# A nanobody against a mycobacterial ESAT-6-like protein

The target is an ESAT-6-like protein from Mycobacteriaceae.

Target sequence: MSLRVTADELEQHAVFADSVANQLIDRHMKLAGRMTDLLSSGWTGAGADACQAAWDEWNEGFRLMIQGLTDEAQALQLASTAYRNSDTDAATRLHDAGTQL

Starting nanobody, numbered sequentially along the chain: QVQLVETGGGLVQPGGSLKLSCAASGSSDDILVTGWYRQAPGKQRELVATMYFNGNKKSEDSVKGRFTISRDNAKNTVYLQMNSLKPEDTAVYYCNAYFLTSPFPEYWGQGTQVTVSS

The predicted pose of the binder on its target:
Amino acid sequence: MSLRVTADELEQHAVFADSVANQLIDRHMKLAGRMTDLLSSGWTGAGADACQAAWDEWNEGFRLMIQGLTDEAQALQLASTAYRNSDTDAATRLHDAGTQL
Amino acid sequence: QVQLVETGGGLVQPGGSLKLSCAASGSSDDILVTGWYRQAPGKQRELVATMYFNGNKKSEDSVKGRFTISRDNAKNTVYLQMNSLKPEDTAVYYCNAYFLTSPFPEYWGQGTQVTVSS
Repeated sequence: MSLRVTADELEQHAVFADSVANQLIDRHMKLAGRMTDLLSSGWTGAGADACQAAWDEWNEGFRLMIQGLTDEAQALQLASTAYRNSDTDAATRLHDAGTQL
Repeated sequence: QVQLVETGGGLVQPGGSLKLSCAASGSSDDILVTGWYRQAPGKQRELVATMYFNGNKKSEDSVKGRFTISRDNAKNTVYLQMNSLKPEDTAVYYCNAYFLTSPFPEYWGQGTQVTVSS
């Protein structure tokens, strides 16, 4: 069995990863609004401090997740471009060889 | 700190066009989303168009096909091209920037008035 991937399939996966990142950002914006309201409400004490710390840690993890999705999308796009260029180069070499004959 | 300045508002006839600009200054490298919002008198502020950091964009249904968001990274500026303007588009238009790494994740411009009237 030959395992093969197409440039179009790679691009489709890149678009999907970017779409997931944008959807996660949209949902995060809604959550961040709620968290900002809560943490700026005058709430104080050990519970509020723990909540602030957990929110900060979650945001760092979220940043890394979005960065990872973006990096994956970029890698998939680069691979798609490389596959297209390789197919174009092969077609060009066949054409050149044919005209010399 | 990011500062956002909107320009390009004004008075225009129905069917006309305007192009709004949102220039960001300061530490803008971490902007994840730039949005255009509008607020008509007596109405809640509503999202009009969105530009994500990865270049994806969308316009909301109320303005789809008429308004287009775009970005010039060299100028650190996001635009809203407004075509086929209608009187119901009359509002103050605000740009907004969303950051992930800020203690306060949102910044707003001061707004620019768009008036569509004969």

All structures and binding effects described here were predicted by computer rather than measured.

## The CDR1 and CDR3 loops

The first step changed the binder's Ser28 to Thr and Leu100 to Ile. Ser28 had no steady contact, while Leu100 lay against target His28, Phe62 and Arg63. The result was predicted to be a better binder and became the baseline. Thr28 stayed free, Ile100 packed only on target Arg63, and binder Asn54 gained a hydrogen bond to the backbone of target Asp18. Neither mutation can take the credit alone.

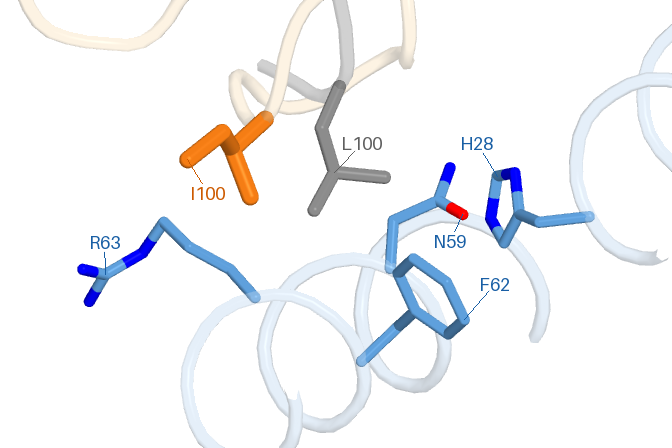
Leu100 to Ile, with the old side chain gray, the new one orange, and target His28, Asn59, Phe62 and Arg63 blue. Dashes in these pictures mark polar contacts in a single prediction; the text goes by what most predictions agree on, which may be fewer bonds.

Next, binder Pro103, which had no lasting contact, went to Met. The computed call was neutral, so the baseline stayed. Methionine found no partner either, suggesting little for a hydrophobic side chain to gain there.

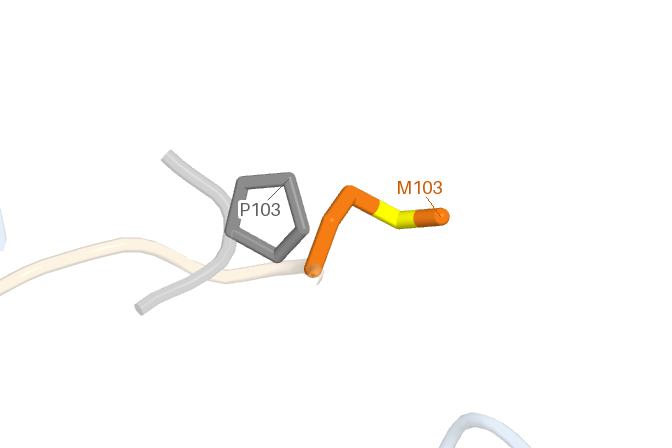
Pro103 to Met, with the old binder superimposed on the new pose and no target residue close enough to show.

## CDR2 and the surface around target Asn22 and Met29

Binder Asn54 to His came with Phe104 to Asn. Asn54 had hydrogen-bonded to target Asn22 and the Asp18 backbone, while Phe104 had no steady contact. The pair seemed to hurt predicted binding badly and was dropped. His54 kept only the Asn22 bond, and Asn104 remained free. A ring may fit this polar spot less well than a small amide, though Phe104 could have mattered indirectly.

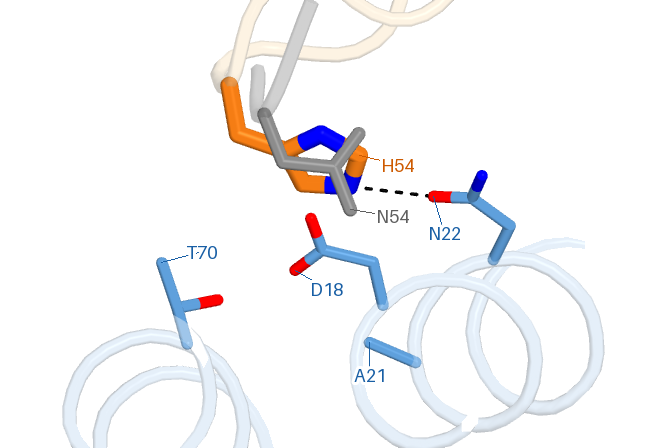
Asn54 to His beside target Asp18, Ala21, Asn22 and Thr70.

Binder Tyr52 to Thr was combined with Pro103 to Gly. Unlike the free proline, Tyr52 rested on target Asn22 and Asp26 and hydrogen-bonded to the latter. The predicted verdict was a severely impaired binder, and the baseline stood. No reliable pose emerged. Threonine is probably too short to put its hydroxyl where tyrosine did, although glycine may also have loosened CDR3.

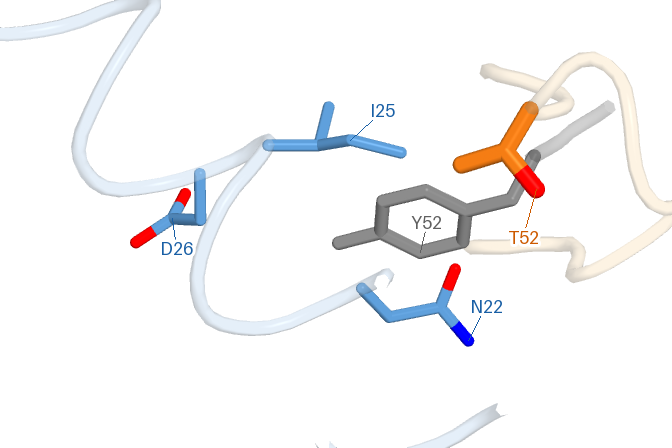
Tyr52 to Thr near target Asn22, Ile25 and Asp26.

Binder Val33, which sat against target Met29, was then changed to Phe alone. This variant was expected to bind far more loosely and was set aside. The model could not place it confidently, perhaps because a space that suited valine had no room for a ring.

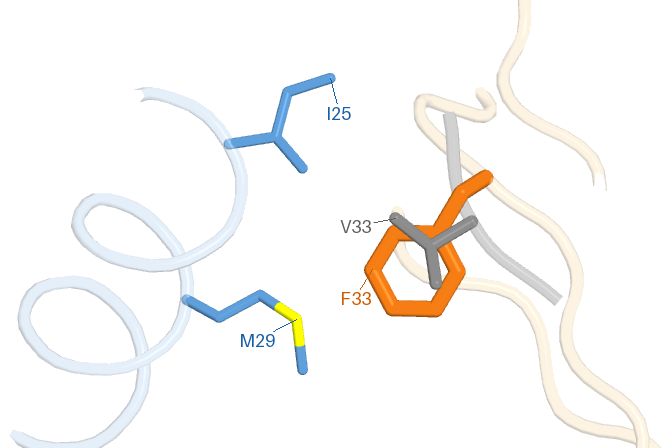
Val33 to Phe near target Ile25 and Met29.

The next step changed binder Phe53 to Val and the contact-free Pro103 to Arg. Phe53 had covered target Ile25, Ile66 and Thr70. Versus the baseline, predicted binding was much worse, and neither mutation was kept. Neither new residue held a contact. Valine is hydrophobic too, but probably lacked the reach to cover that patch.

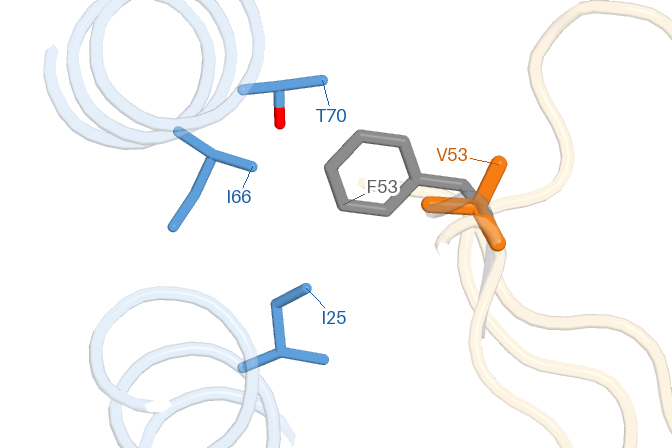
Phe53 to Val beside target Ile25, Ile66 and Thr70.

## Contacts with target Asp26, His28 and Asp56

Binder Tyr52, the partner of target Asn22 and Asp26, went to Pro, while Ser102, which grazed target Asp56, went to Asp. This was likely a far poorer binder, so the baseline remained. Its pose was uncertain. Proline offers neither an aromatic ring nor a hydrogen-bond donor, and Asp102 may have been repelled by the target's aspartate.

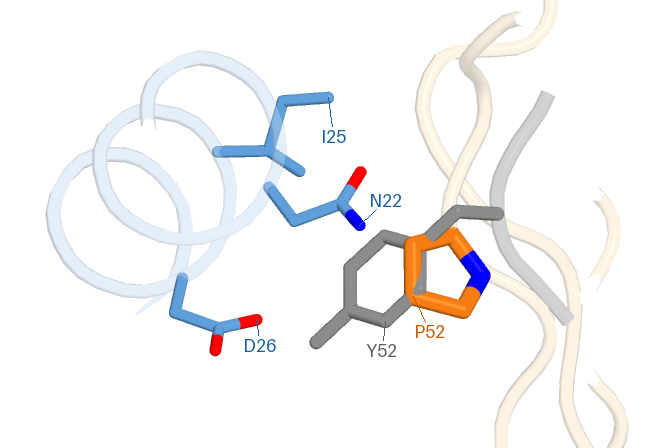
Tyr52 to Pro, superimposed on the earlier pose, with target Asn22, Ile25 and Asp26.

Binder Tyr52 to His was paired with Tyr98 to Trp. While Tyr52 held target Asn22 and Asp26, Tyr98 packed on target His28, Met29 and Ala32 and hydrogen-bonded to both the side chain and backbone of His28. The computed call was strongly unfavorable, and the pair was discarded. No dependable pose was found. Both replacements are aromatic, but neither reproduces tyrosine's shape and hydroxyl, so either could have been responsible.

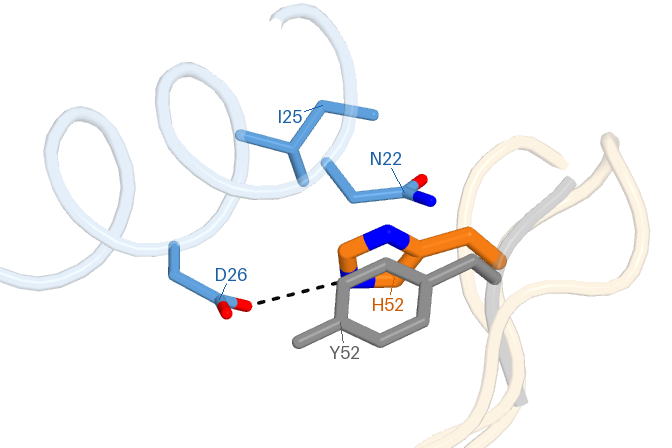
Tyr52 to His near target Asn22, Ile25 and Asp26.

Binder Tyr52 to Val then altered the contact with target Asn22 and Asp26 on its own. It appeared to damage predicted binding heavily and was not kept. Replacing this one residue was enough to leave the pose unresolved, presumably because both the ring's packing and the hydrogen bond were gone.

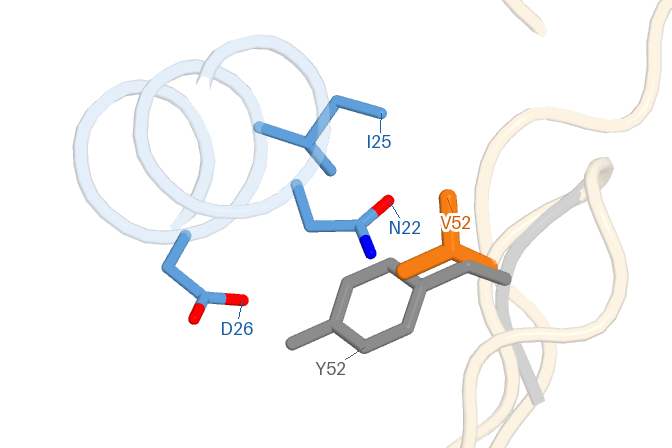
Tyr52 to Val, overlaid on the earlier pose, with target Asn22, Ile25 and Asp26.

Binder Lys58 to His came with Ser102 to Tyr. Lys58 had formed a salt bridge with target Asp26, and Ser102 had only brushed target Asp56. The predicted verdict was an impaired binder, leaving the baseline in place. Tyr102 packed on target Gln52 and Asp56, but His58, shorter than lysine and mostly uncharged, lost contact. The missing salt bridge may have outweighed the added packing.

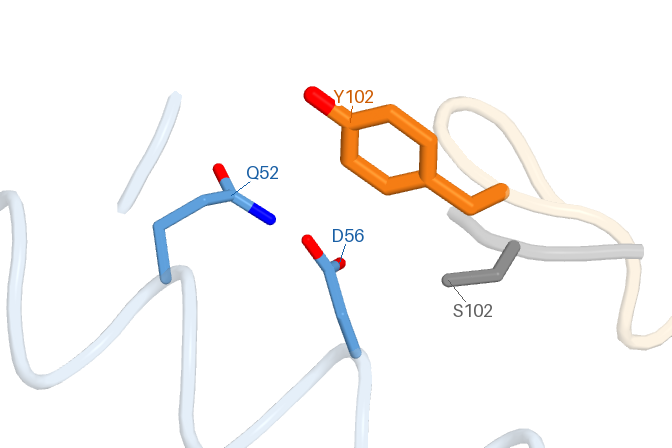
Ser102 to Tyr beside target Gln52 and Asp56.

## The far end of CDR3

Binder Pro103 to Arg returned, this time with Glu106 to Asp. Neither original residue touched the target steadily. The variant was expected to bind more tightly and became the new baseline. The replacements made no steady contacts either, so the interface does not explain the gain. Arginine's acceptability here does suggest that Phe53 to Val drove the earlier loss.

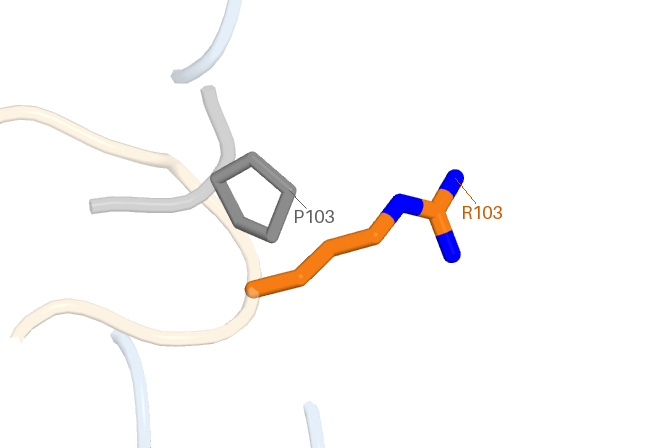
Pro103 to Arg, with the old binder overlaid on the new pose and no target residue near enough to draw.

## Polar contacts along the target's helices

Binder Tyr52 to Asp and Tyr98 to Arg replaced the rings that hydrogen-bonded to target Asp26 and His28, respectively. Against the new baseline, modelled binding was far worse, and both were dropped. There was no trustworthy pose. Asp52 would bring a negative charge toward target Asp26, and arginine may be a poor cover for target Met29 and Ala32.

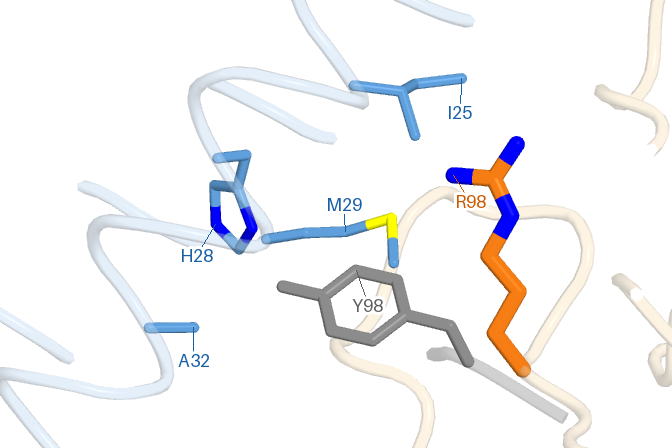
Tyr98 to Arg, superimposed on the earlier pose, with target Ile25, His28, Met29 and Ala32.

Binder Asn56, which leaned on target Asn22, was changed to Asp. This was likely a poorer binder and was not adopted. The new aspartate hydrogen-bonded to target Asn22, and binder Tyr52 gained packing on target Ile25. However, the added charge sat close to target Asp18, whose backbone bond with binder Asn54 disappeared. Repulsion is the probable explanation.

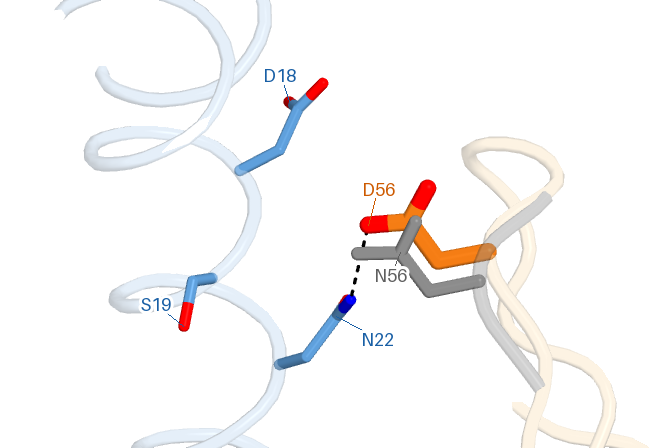
Asn56 to Asp beside target Asp18, Ser19 and Asn22.

Binder Tyr52 to Phe was tried with Ser102 to Tyr. Tyr52 still hydrogen-bonded to target Asp26, and Ser102 by now did the same with target Asp56. The computed call was very unfavorable, so the baseline held. The pose became uncertain. Since Tyr102 had allowed a pose in an earlier variant, suspicion falls on the missing hydroxyl at position 52, though this step did not isolate it.

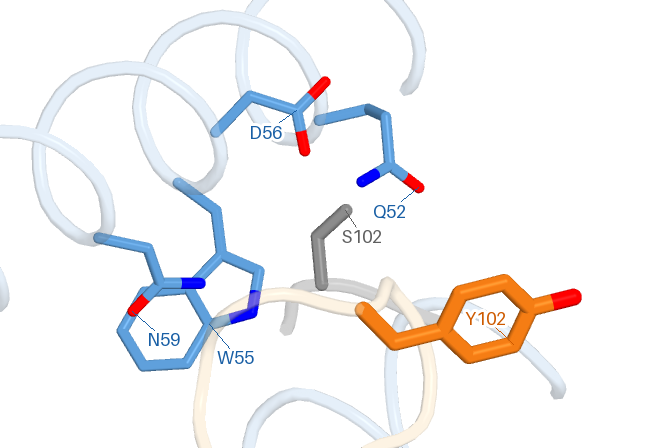
Ser102 to Tyr, overlaid on the earlier pose, with target Gln52, Trp55, Asp56 and Asn59.

Binder Tyr98 to Asp and Ser102 to Asn followed. Tyr98 had engaged target His28, Met29 and Ala32, while Ser102 had bonded to target Asp56. The pair seemed to weaken predicted binding sharply and was rejected. Asp98 touched only Met29, and Asn102 merely skimmed target Trp55 and Asn59. Binder Lys58 also lost its salt bridge, and Ile100 lost packing it had acquired on target His28 and Asn59. Removing the large ring may have unsettled the wider interface.

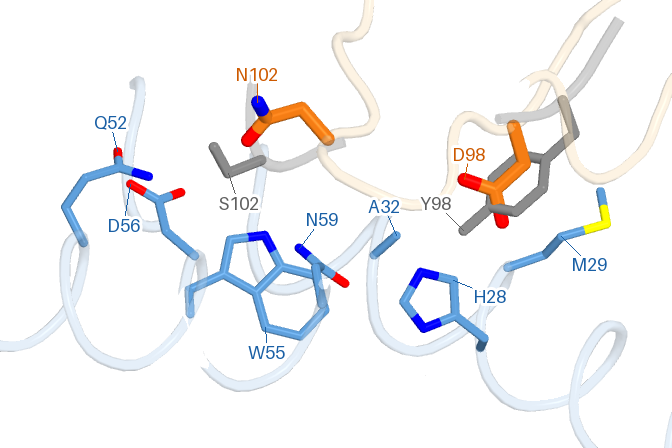
Tyr98 to Asp and Ser102 to Asn, with target residues including His28, Met29, Ala32, Trp55 and Asp56.

## CDR3 beside target Trp55

Binder Thr101, in light contact with target Trp55 and Asn59, went to His. The predicted verdict was an improved binder, and it became the baseline. His101 itself only grazed Asn59, but its neighbor Ser102 gained packing and a backbone hydrogen bond with target Trp55. The benefit probably came from how the loop sat.

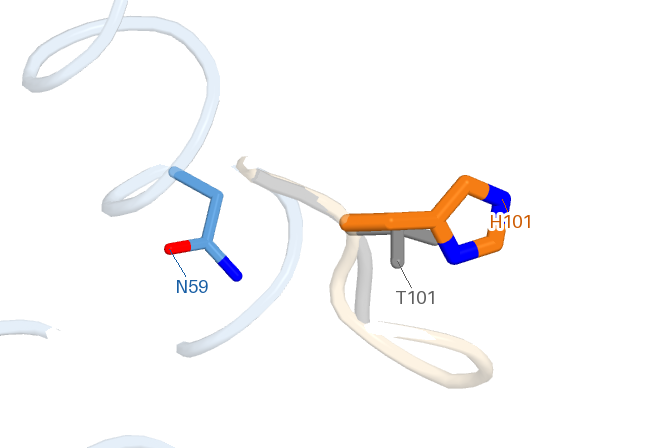
Thr101 to His near target Asn59.

Binder Phe104, which had no steady contact, was changed to Pro. This variant was expected to bind more loosely and was not kept. Pro104 stayed free, while binder His101 picked up target Glu60 and binder Tyr52 picked up target Ile25. However, Ser102 lost its hold on target Trp55, and Tyr98 lost its bond to the target's His28 backbone. Proline's rigid backbone may have reshaped the loop.

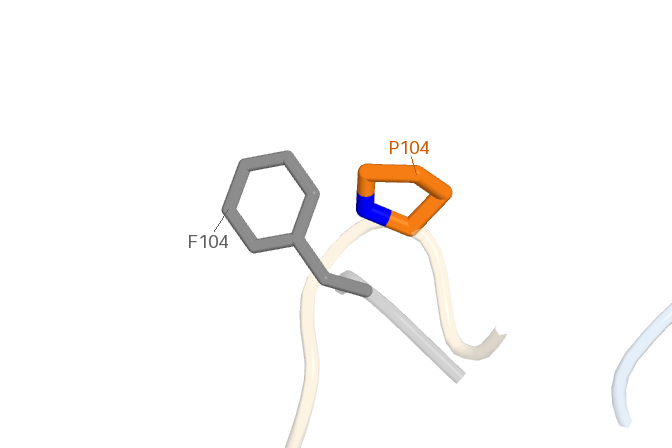
Phe104 to Pro, with no target residue close enough to show.

## The whole interface

The best design carried Ser28 to Thr, Leu100 to Ile, Thr101 to His, Pro103 to Arg and Glu106 to Asp. It had a confidently modelled interface and was predicted to bind far better than the starting nanobody.

Final sequence: QVQLVETGGGLVQPGGSLKLSCAASGSTDDILVTGWYRQAPGKQRELVATMYFNGNKKSEDSVKGRFTISRDNAKNTVYLQMNSLKPEDTAVYYCNAYFIHSRFPDYWGQGTQVTVSS

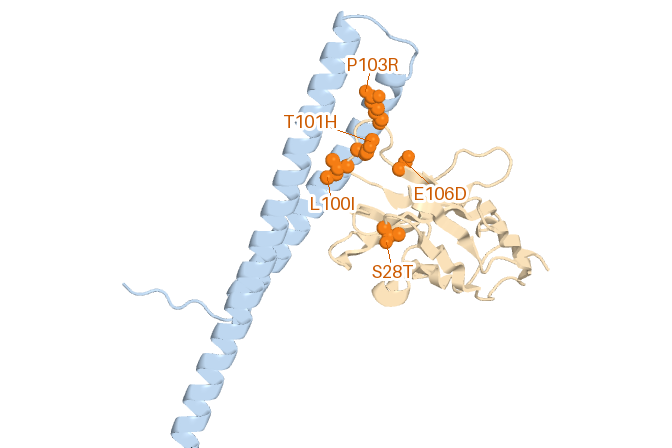
The final complex, with the target pale blue, the binder pale orange and the mutated side chains as orange spheres.

The predictions favor a binder with Tyr52 and positively charged Lys58 at target Asp26, and Asn54's small amide at target Asp18 and Asn22. They favor a large hydrophobic Phe53 over target Ile25, Ile66 and Thr70, a compact Val33 against target Met29, and Tyr98 bonding to target His28 while covering Met29 and Ala32. In CDR3, the preferred arrangement packs Ile100 on target His28, Asn59, Phe62 and Arg63, with His101 apparently helping the small, polar Ser102 meet target Trp55 and Asp56.

The models argue against replacing either tyrosine, enlarging Val33, shrinking Phe53, putting negative charge near the target's aspartates or placing proline at 104. Gains came from mutations at the edge of the interface or outside it, with the central contacts left intact.